# A nanobody against a Bacillales bacteriocin transporter

The starting design is a nanobody that sits against the strands and a loop of its target, a bacteriocin transporter from Bacillales, mainly through CDR2 and CDR3. Nothing here is measured: all structures and outcomes are computed predictions.

Target sequence: MKNKIFGAILYLSLALGLSTAAYASTEYAEGGTWSHGVGSKYVWSYYYHGHKGHGATAIGKYRSFSGYTRAGVKAKASATKNNWWVNRAYYNIY

Starting nanobody: QVQLAETGGGLVQPGGARTLSCAASESNIRYFAMGWYRQAPGKPRELVAEILSSGRAYYGDSLKGRFTISRDNAANTVNLQMNNLAPEDTALYYCNAFLESKRTYYDYWGQGTQVTVSS

Co-folded model of the target and the binder:
């Protein structure tokens, strides 16, 4: 039971783009490709959608926004990571 | 979805204290990250404080120690206690909320409340 609870918490955190540990993930999300992770210094969020305007957001010590990004262009956001609490990655479609 | 209304602004003497309150409506703030931002004329908007749904708080680098953010989910409010105010704290203070559990980013802003520290 303890290992299942830990594993579920970790999985949900990565699926939501929340982490204090280093990771990188790429997945399909709402018709686009969402790549996000935490490195040695930065949290990042990259989102590509071929057909819709979109954006990416990374939250570490501050919020970083790609801004509106047209279809066919990769939206990129990164921020200095938070060493004491979770870092967050998000995408959005317009 | 969530509407935010700030109160508690006004004129304050240097060294004084003030509590700002952000009342939320249309949605409960239980699952939202809540925050305070400020913007002085001619300057970019900056983070003052953020409080996660868990209750963990973060502060802007220059504000730690003088300001305390707290949340009351039962009252659907977030408060900012500001102590030892100085003229450089003069700004329009905004409440902000976003839903932590979503993978998509969408945030909400109040209209702001002015804090003026007279010198």
């Amino acid at each position: 039971m303890k290992n299942k609870i830990f594993g579920a918490i970790l999985y949900l955190s990565l699926a939501l783009g929340l982490s204090t540990a280093a990771y990188a993930s790429t997945e399909y999300a709402e018709g686009g490709t969402w790549s996000h992770g935490v490195g040695s210094k930065y949290v990042w969020s990259y989102y590509y959608h071929g057909h819709k305007g979109h954006g990416a957001t990374a939250i570490g010590k501050y919020r970083s926004f790609s801004g509106y990004t047209r279809a066919g262009v990769k939206a990129k956001a990164s921020a200095t990571k938070n060493n004491w609490w979770v870092n967050r990655a998000y995408y959005n479609i317009y | 979805q969530v509407q935010l209304a700030e109160t508690g602004g006004g004129l304050v003497q240097p060294g004084g204290a003030r509590t700002l309150s952000c009342a939320a409506s249309e949605s409960n703030i239980r699952y939202f990250a809540m925050g305070w931002y400020r913007q002085a004329p001619g300057k970019p908007r900056e983070l003052v404080a953020e409080i996660l749904s868990s209750g963990r708080a973060y502060y802007g680098d220059s504000l730690k120690g003088r300001f305390t953010i707290s949340r009351d989910n039962a009252a659907n409010t977030v408060n900012l206690q500001m102590n030892n105010l100085a003229p450089e704290d003069t700004a329009l203070y905004y409440c902000n909320a976003f839903l932590e559990s979503k993978r998509t980013y969408y945030d909400y802003w109040g209209q702001g409340t002015q804090v003026t520290v007279s010198s």

Residues are numbered sequentially along each chain, not by an antibody scheme. CDR2 gathers around the target's Trp85, while CDR3 pairs its backbone with the target's Tyr91 and covers the neighbouring strands. The target's Arg63 meets several polar binder residues, including Tyr37, Glu50, Asn96 and Asp107. Each new design is made from, and compared with, the best so far, called the working design.

## Around the target's Trp85, Tyr90 and Arg63

What does L52Q do in CDR2, where Leu52 rests against the target's Trp85? The predicted effect is negative, and leucine stays. The design has no reliable placement on the target, so its new contacts are unknown. A polar amide is probably a poorer partner than leucine for the broad indole ring.

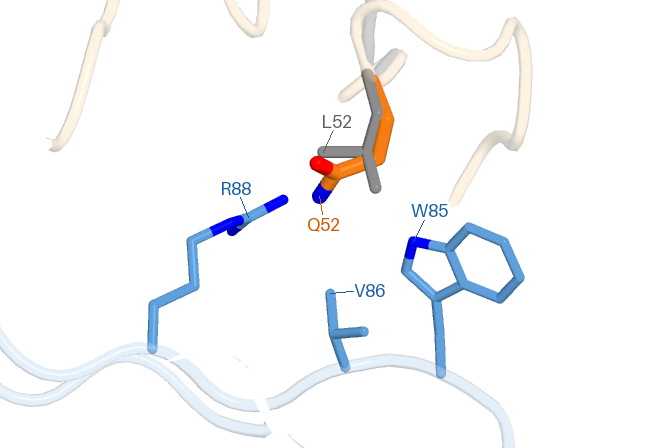
L52Q is laid onto the earlier pose, with the old side chain gray, the new one orange and the target's Trp85, Val86 and Arg88 blue. Dashes in these pictures mark polar contacts in a single prediction; the discussion ignores those that don't recur across predictions.

How does K102F fare in CDR3, where Lys102 only grazes the target's Tyr90? Its predicted effect is negative, and no dependable pose emerges. So faint a contact does not explain the loss, though lysine may suit a largely exposed position better than an oily ring.

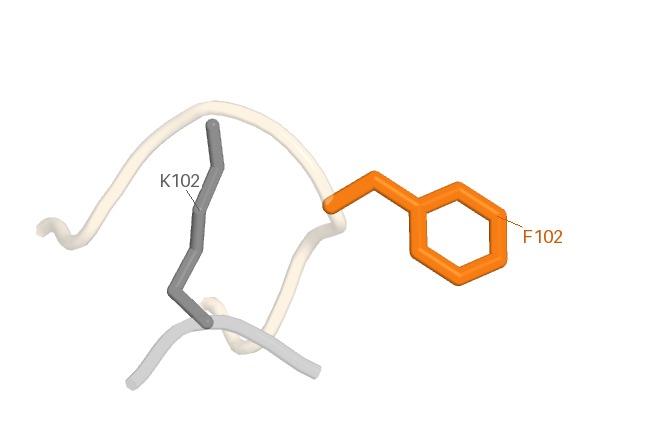
K102F is overlaid on the earlier pose, with no target residue near enough to draw.

What follows from D107W, given that Asp107 forms a salt bridge with the target's Arg63? The effect is predicted to be negative, with the nanobody's position left uncertain. Tryptophan removes the charge and adds considerable bulk, either of which could disturb the polar group of residues around that arginine.

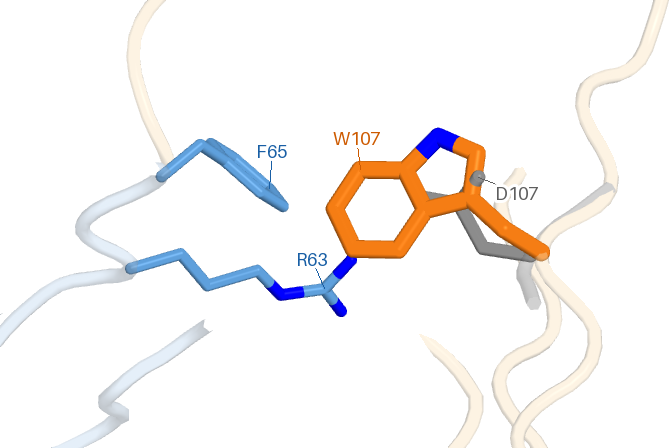
D107W is placed on the earlier pose beside the target's Arg63 and Phe65.

Does S54G matter, when Ser54 just brushes the target's Trp85? The predicted effect is about neutral, and the working design keeps serine. Gly54 makes no steady contact with the target, and the pose shifts. The serine side chain seems to contribute little here.

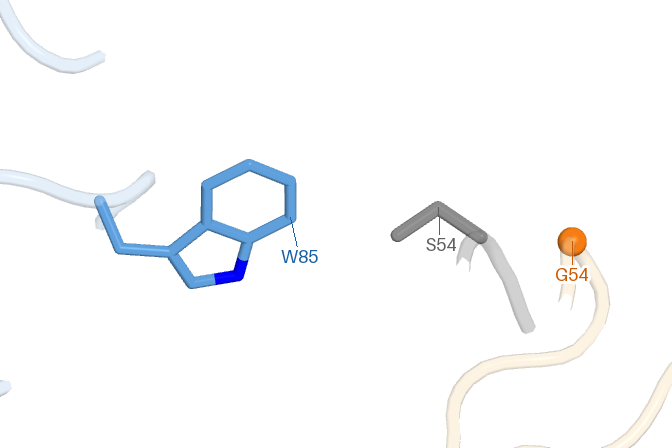
S54G is shown with the target's Trp85.

## CDR3 along the target's strands

What happens with R103I? The binder's Arg103 forms a salt bridge with the target's Glu27, lies against its Trp34 and shares a backbone hydrogen bond with its Tyr91. This substitution has a negative predicted effect and gives no trustworthy pose. Isoleucine cannot pair with glutamate, so the missing positive charge and shorter reach are plausible causes.

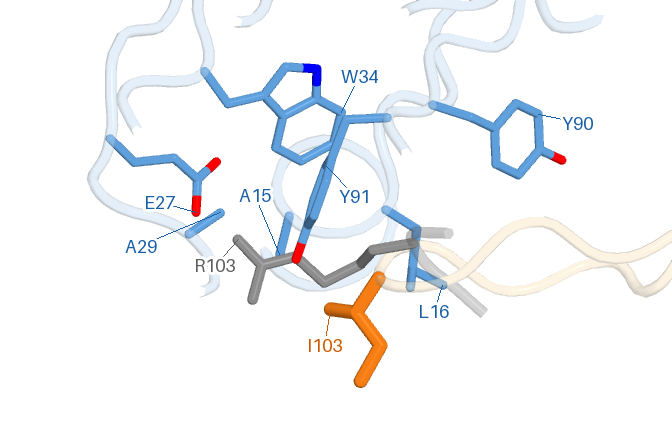
R103I is laid onto the earlier pose among target residues including Glu27, Trp34 and Tyr91.

What comes of removing a hydroxyl through Y105F? Tyr105 nestles among the target's Thr57, Ile59, Phe65 and Tyr90, hydrogen bonds to its Arg63 and pairs backbones with its Tyr91. The predicted effect is positive, and this becomes the working design. Phe105 keeps those packing partners but loses both bonds, its backbone now bonding to the target's Asn92. The binder's Phe98 also leaves the target's Tyr90. This mostly nonpolar patch probably prefers a ring with no hydroxyl to bury.

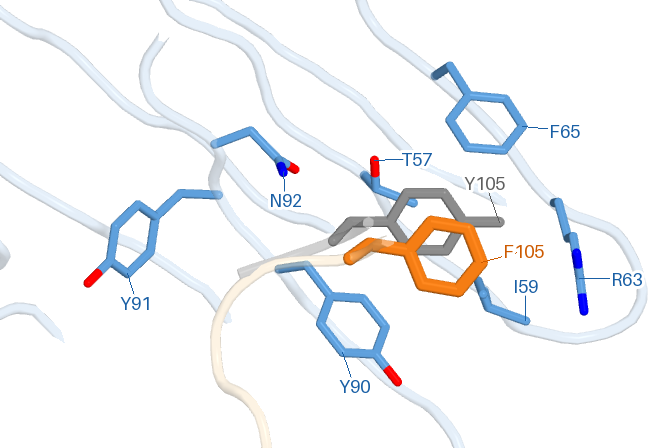
Y105F appears with target residues including Thr57, Ile59, Arg63, Phe65 and Tyr90.

## The target's Trp85 loop and N-terminal stretch

How does Y58R affect CDR2, where Tyr58 now hydrogen bonds to the target's Asn82 and leans on its Trp85? The predicted effect is strongly negative, and the complex cannot be modelled with confidence. A flexible, charged arginine likely cannot reproduce the fit of a flat ring with a polar tip.

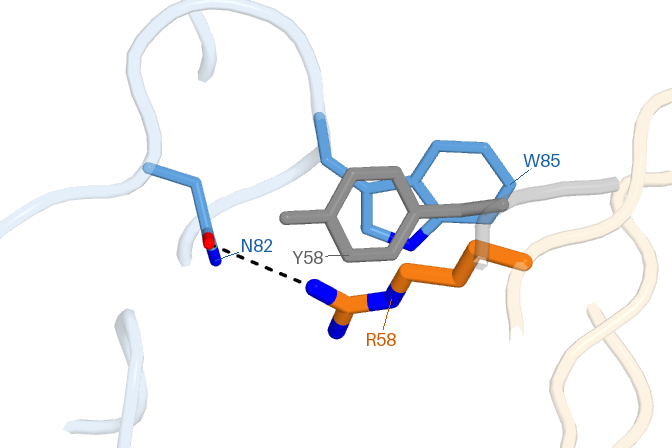
Y58R is shown beside the target's Asn82 and Trp85.

And S101F in CDR3, where Ser101 makes only glancing contact with the target's Leu16? Here the predicted effect is positive, and Phe101 joins Phe105 in the working design. The new ring lies against the target's Leu16 and Leu18, which suggests that it covers hydrophobic surface beyond the reach of serine.

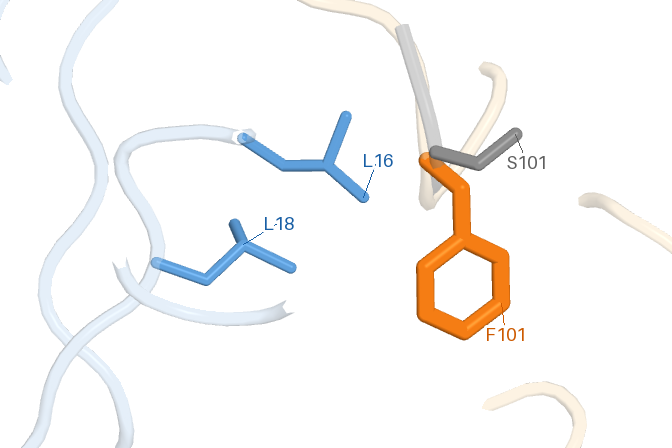
S101F is shown with the target's Leu16 and Leu18.

What about Y58W, with Tyr58 now touching the target's Asn82, Trp84 and Trp85 and still hydrogen bonding to the asparagine? A large negative effect is predicted, without a reliable pose. Tryptophan is aromatic but wider, and it lacks the hydroxyl. Together with the arginine result, this points to a need for tyrosine's particular shape and bonding.

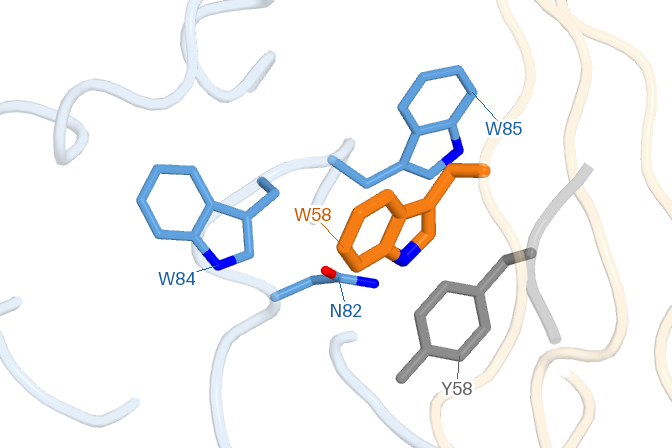
Y58W appears beside the target's Asn82, Trp84 and Trp85.

## CDR3 beside the target's Arg63 and Tyr91

What do N96E and T104R do together? Asn96 hydrogen bonds to the target's Arg63, and Thr104 rests on the target's Tyr91 and Asn92. Their joint predicted effect is negative, so neither is kept. Glu96 forms a salt bridge with Arg63, while Arg104 forms one with the target's Glu30, contacts its Tyr91 and Ile93, and bonds to the Ile93 backbone.

Elsewhere, the binder's Glu50 trades a hydrogen bond to the target's Trp85 for a salt bridge with Arg63, and the binder's Phe105 gains backbone pairing with Tyr91. The binder's Tyr58 and Arg103 lose the target's Trp84 and Leu16, respectively. Those losses, or the cost of stripping water from new charges, may outweigh the added salt bridges.

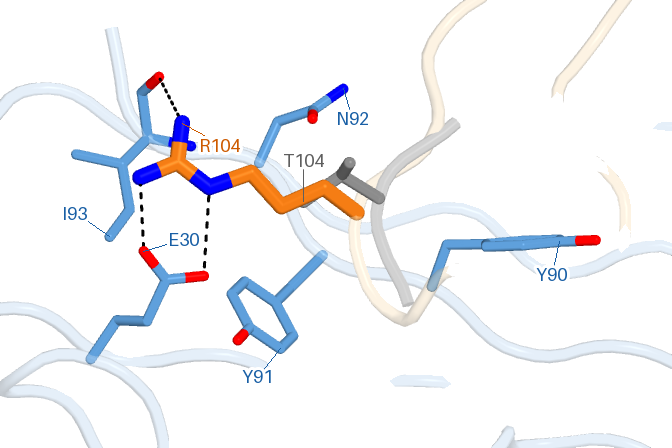
T104R is shown with target residues including Glu30, Tyr91 and Ile93.

How does the pair R103P and D107E fare? Arg103 holds the target's Glu27 by charge, contacts its Leu16, Trp34 and Tyr91, and pairs with the Tyr91 backbone; Asp107 bridges to the target's Arg63. The predicted effect is sharply negative, with no settled pose. Proline lacks both the charge and a backbone NH for strand pairing, making it a likely culprit, but the longer glutamate may contribute too.

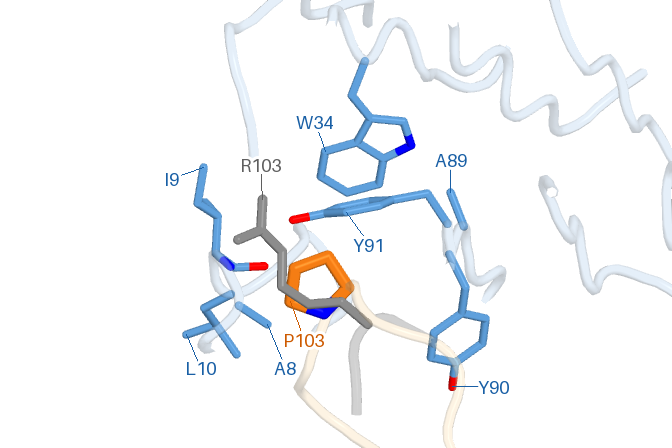
R103P appears among target residues including Trp34, Tyr90 and Tyr91.

What if F105Y restores the hydroxyl? Phe105 currently sits against the target's Thr57, Ile59, Arg63, Phe65 and Tyr90, with its backbone bonded to the target's Asn92. The effect is predicted to be strongly negative. Tyr105 regains the bonds to Arg63 and the target's Tyr91 backbone but loses Ile59, while the binder's Glu50 and Arg103 lose their respective contacts with the target's Trp85 and Leu16. Accommodating the hydroxyl may pull the ring from its best seat.

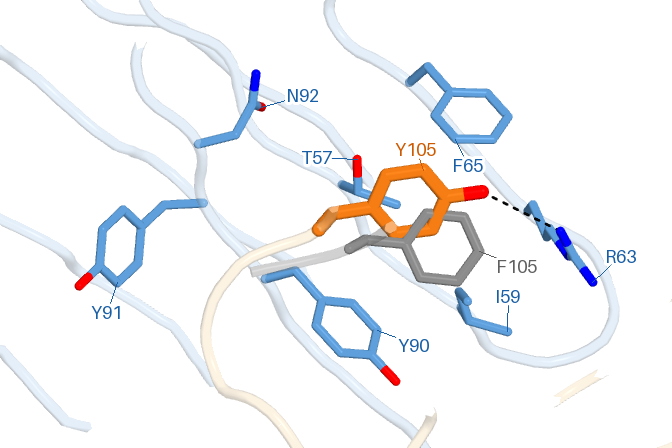
F105Y is shown with target residues including Ile59, Arg63, Phe65 and Tyr91.

What does reversing a charge with K102E do, when Lys102 only skims the target's Leu16 and Tyr90? It has a large negative predicted effect, and the nanobody's placement becomes unreliable. Those light contacts offer no explanation, although longer-range electrostatics might.

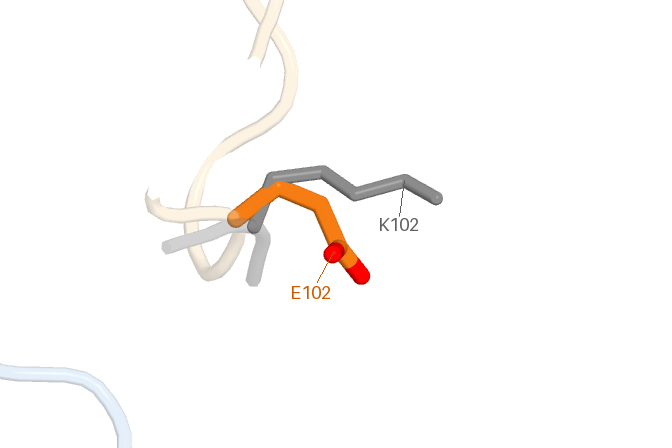
K102E is laid onto the earlier pose, with no target residue close enough to show.

How about K102M, which puts an uncharged chain in place of that same lightly touching lysine? The predicted effect is again strongly negative, with no convincing pose. Aromatic, acidic and flexible nonpolar replacements all lose to lysine, suggesting that its positive charge or its influence on loop shape matters.

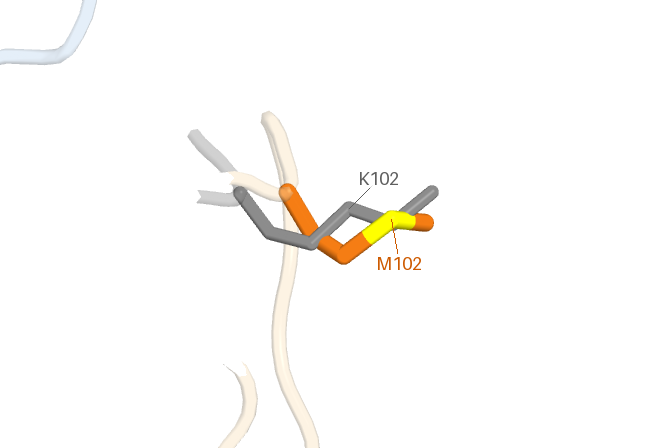
K102M is overlaid on the earlier pose, with no target residue in drawing range.

What results from combining R103K and T104R? Arg103 engages the target's Leu16, Glu27, Trp34 and Tyr91, while Thr104 touches the target's Tyr91 and Asn92. Together they have a strongly negative predicted effect and leave the pose undetermined. Three consecutive positive residues at binder positions 102 to 104 might unsettle the loop, but neither substitution can be blamed alone.

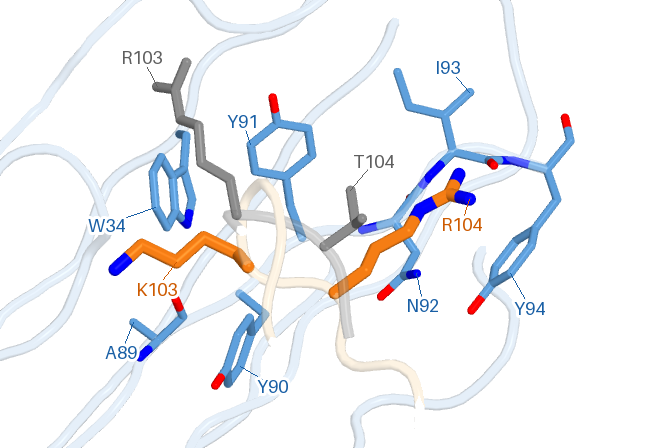
R103K and T104R are laid onto the earlier pose near target residues including Trp34, Tyr91 and Asn92.

What results from combining F98I and R103K? Phe98 lies against the target's Arg88, and Arg103 has the contacts just described. The predicted effect is strongly positive, and both substitutions enter the working design. Ile98 rests on the target's Arg63. Lys103 keeps the salt bridge to the target's Glu27, the packing with its Trp34 and Tyr91, and the backbone pairing, but leaves its Leu16. The binder's Thr104 now bonds to the Tyr91 backbone instead of packing against that residue. Smaller side chains may let CDR3 settle more comfortably, though the credit belongs to the pair.

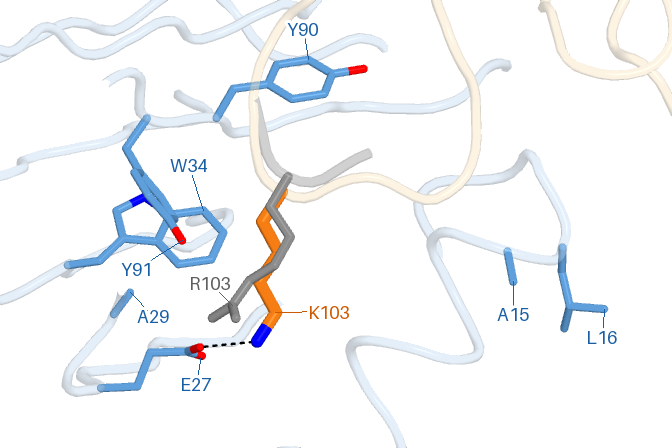
R103K appears with target residues including Glu27, Trp34 and Tyr91.

## Partners of the target's Arg63, Asn92 and Trp85

How do N96E and T104R behave in this working design, where Asn96 bonds to the target's Arg63, and Thr104 bonds to the target's Tyr91 backbone and touches its Asn92? The predicted effect is roughly neutral, and the pair is not adopted. Glu96 bridges to Arg63, and Arg104 bridges to the target's Glu30 while contacting its Tyr91 and Ile93. The binder's Ile98 loses Arg63, which may offset any gain. The same pair was harmful earlier, so its effect appears to depend on its neighbours.

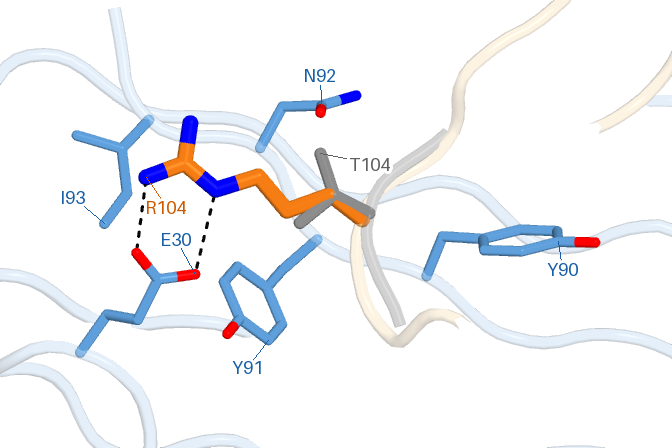
T104R is shown near target residues including Glu30, Tyr91 and Ile93.

What do R56N and N96E do, given that Arg56 lies on the target's Trp85 and Asn96 bonds to the target's Arg63? Their predicted effect is negative, and the working design stands. Asn56 still touches Trp85 and Glu96 forms a salt bridge with Arg63, but the binder's Ile98 again loses that arginine. This loss, or thinner coverage of the indole by a shorter side chain, could be responsible.

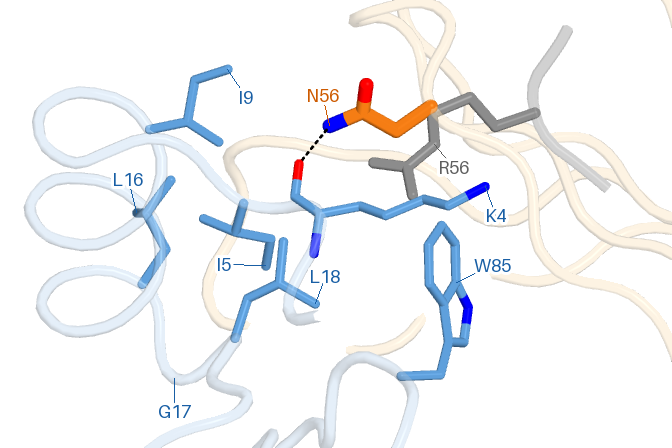
R56N appears with target residues including Leu16, Leu18 and Trp85.

## The whole interface

The best design overall carries F98I, S101F, R103K and Y105F. Their combined predicted effect relative to the start is strongly positive, and the interface is modelled with confidence.

Final nanobody: QVQLAETGGGLVQPGGARTLSCAASESNIRYFAMGWYRQAPGKPRELVAEILSSGRAYYGDSLKGRFTISRDNAANTVNLQMNNLAPEDTALYYCNAILEFKKTFYDYWGQGTQVTVSS

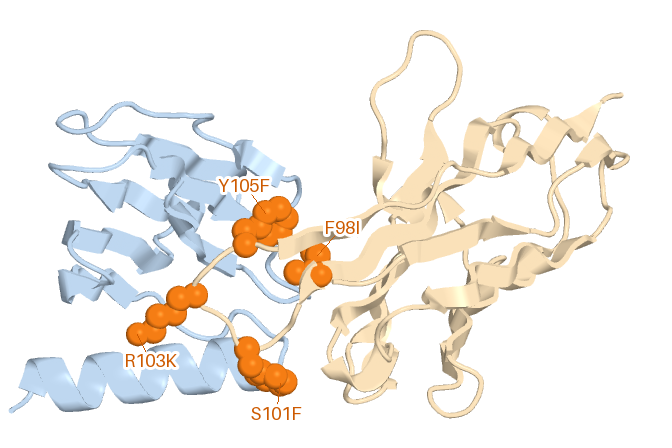
The final complex shows the target in pale blue and the binder in pale orange, with side chains that differ from the start as orange spheres.

What does this target want from a binder? In CDR3, the predictions favor phenylalanine at 105, covering the target's Thr57, Ile59, Phe65 and Tyr90. They favor a long, positive side chain at 103 that reaches the target's Glu27 and Trp34 while its backbone pairs with Tyr91, the best version being Lys103 together with Ile98. Lys102 is preferred despite its scant contacts. Phe101 helps when introduced, although its leucine contacts are not among those of the final interface.

In CDR2, the favored design surrounds the target's Trp85 with Leu52, Arg56 and Tyr58, while Glu50 bonds to that tryptophan and bridges to the target's Arg88. The binder's Tyr37, Asn96 and Asp107 give the target's Arg63 polar and acidic partners.

The predictions argue against a hydroxyl on the ring at binder position 105, replacing Tyr58, making position 52 polar, or removing the charge at 102, 103 or 107. Designs with extra salt bridges from 96 and 104 bring no predicted gain, so preserving the fit of the existing contacts is favored over adding more charged pairs.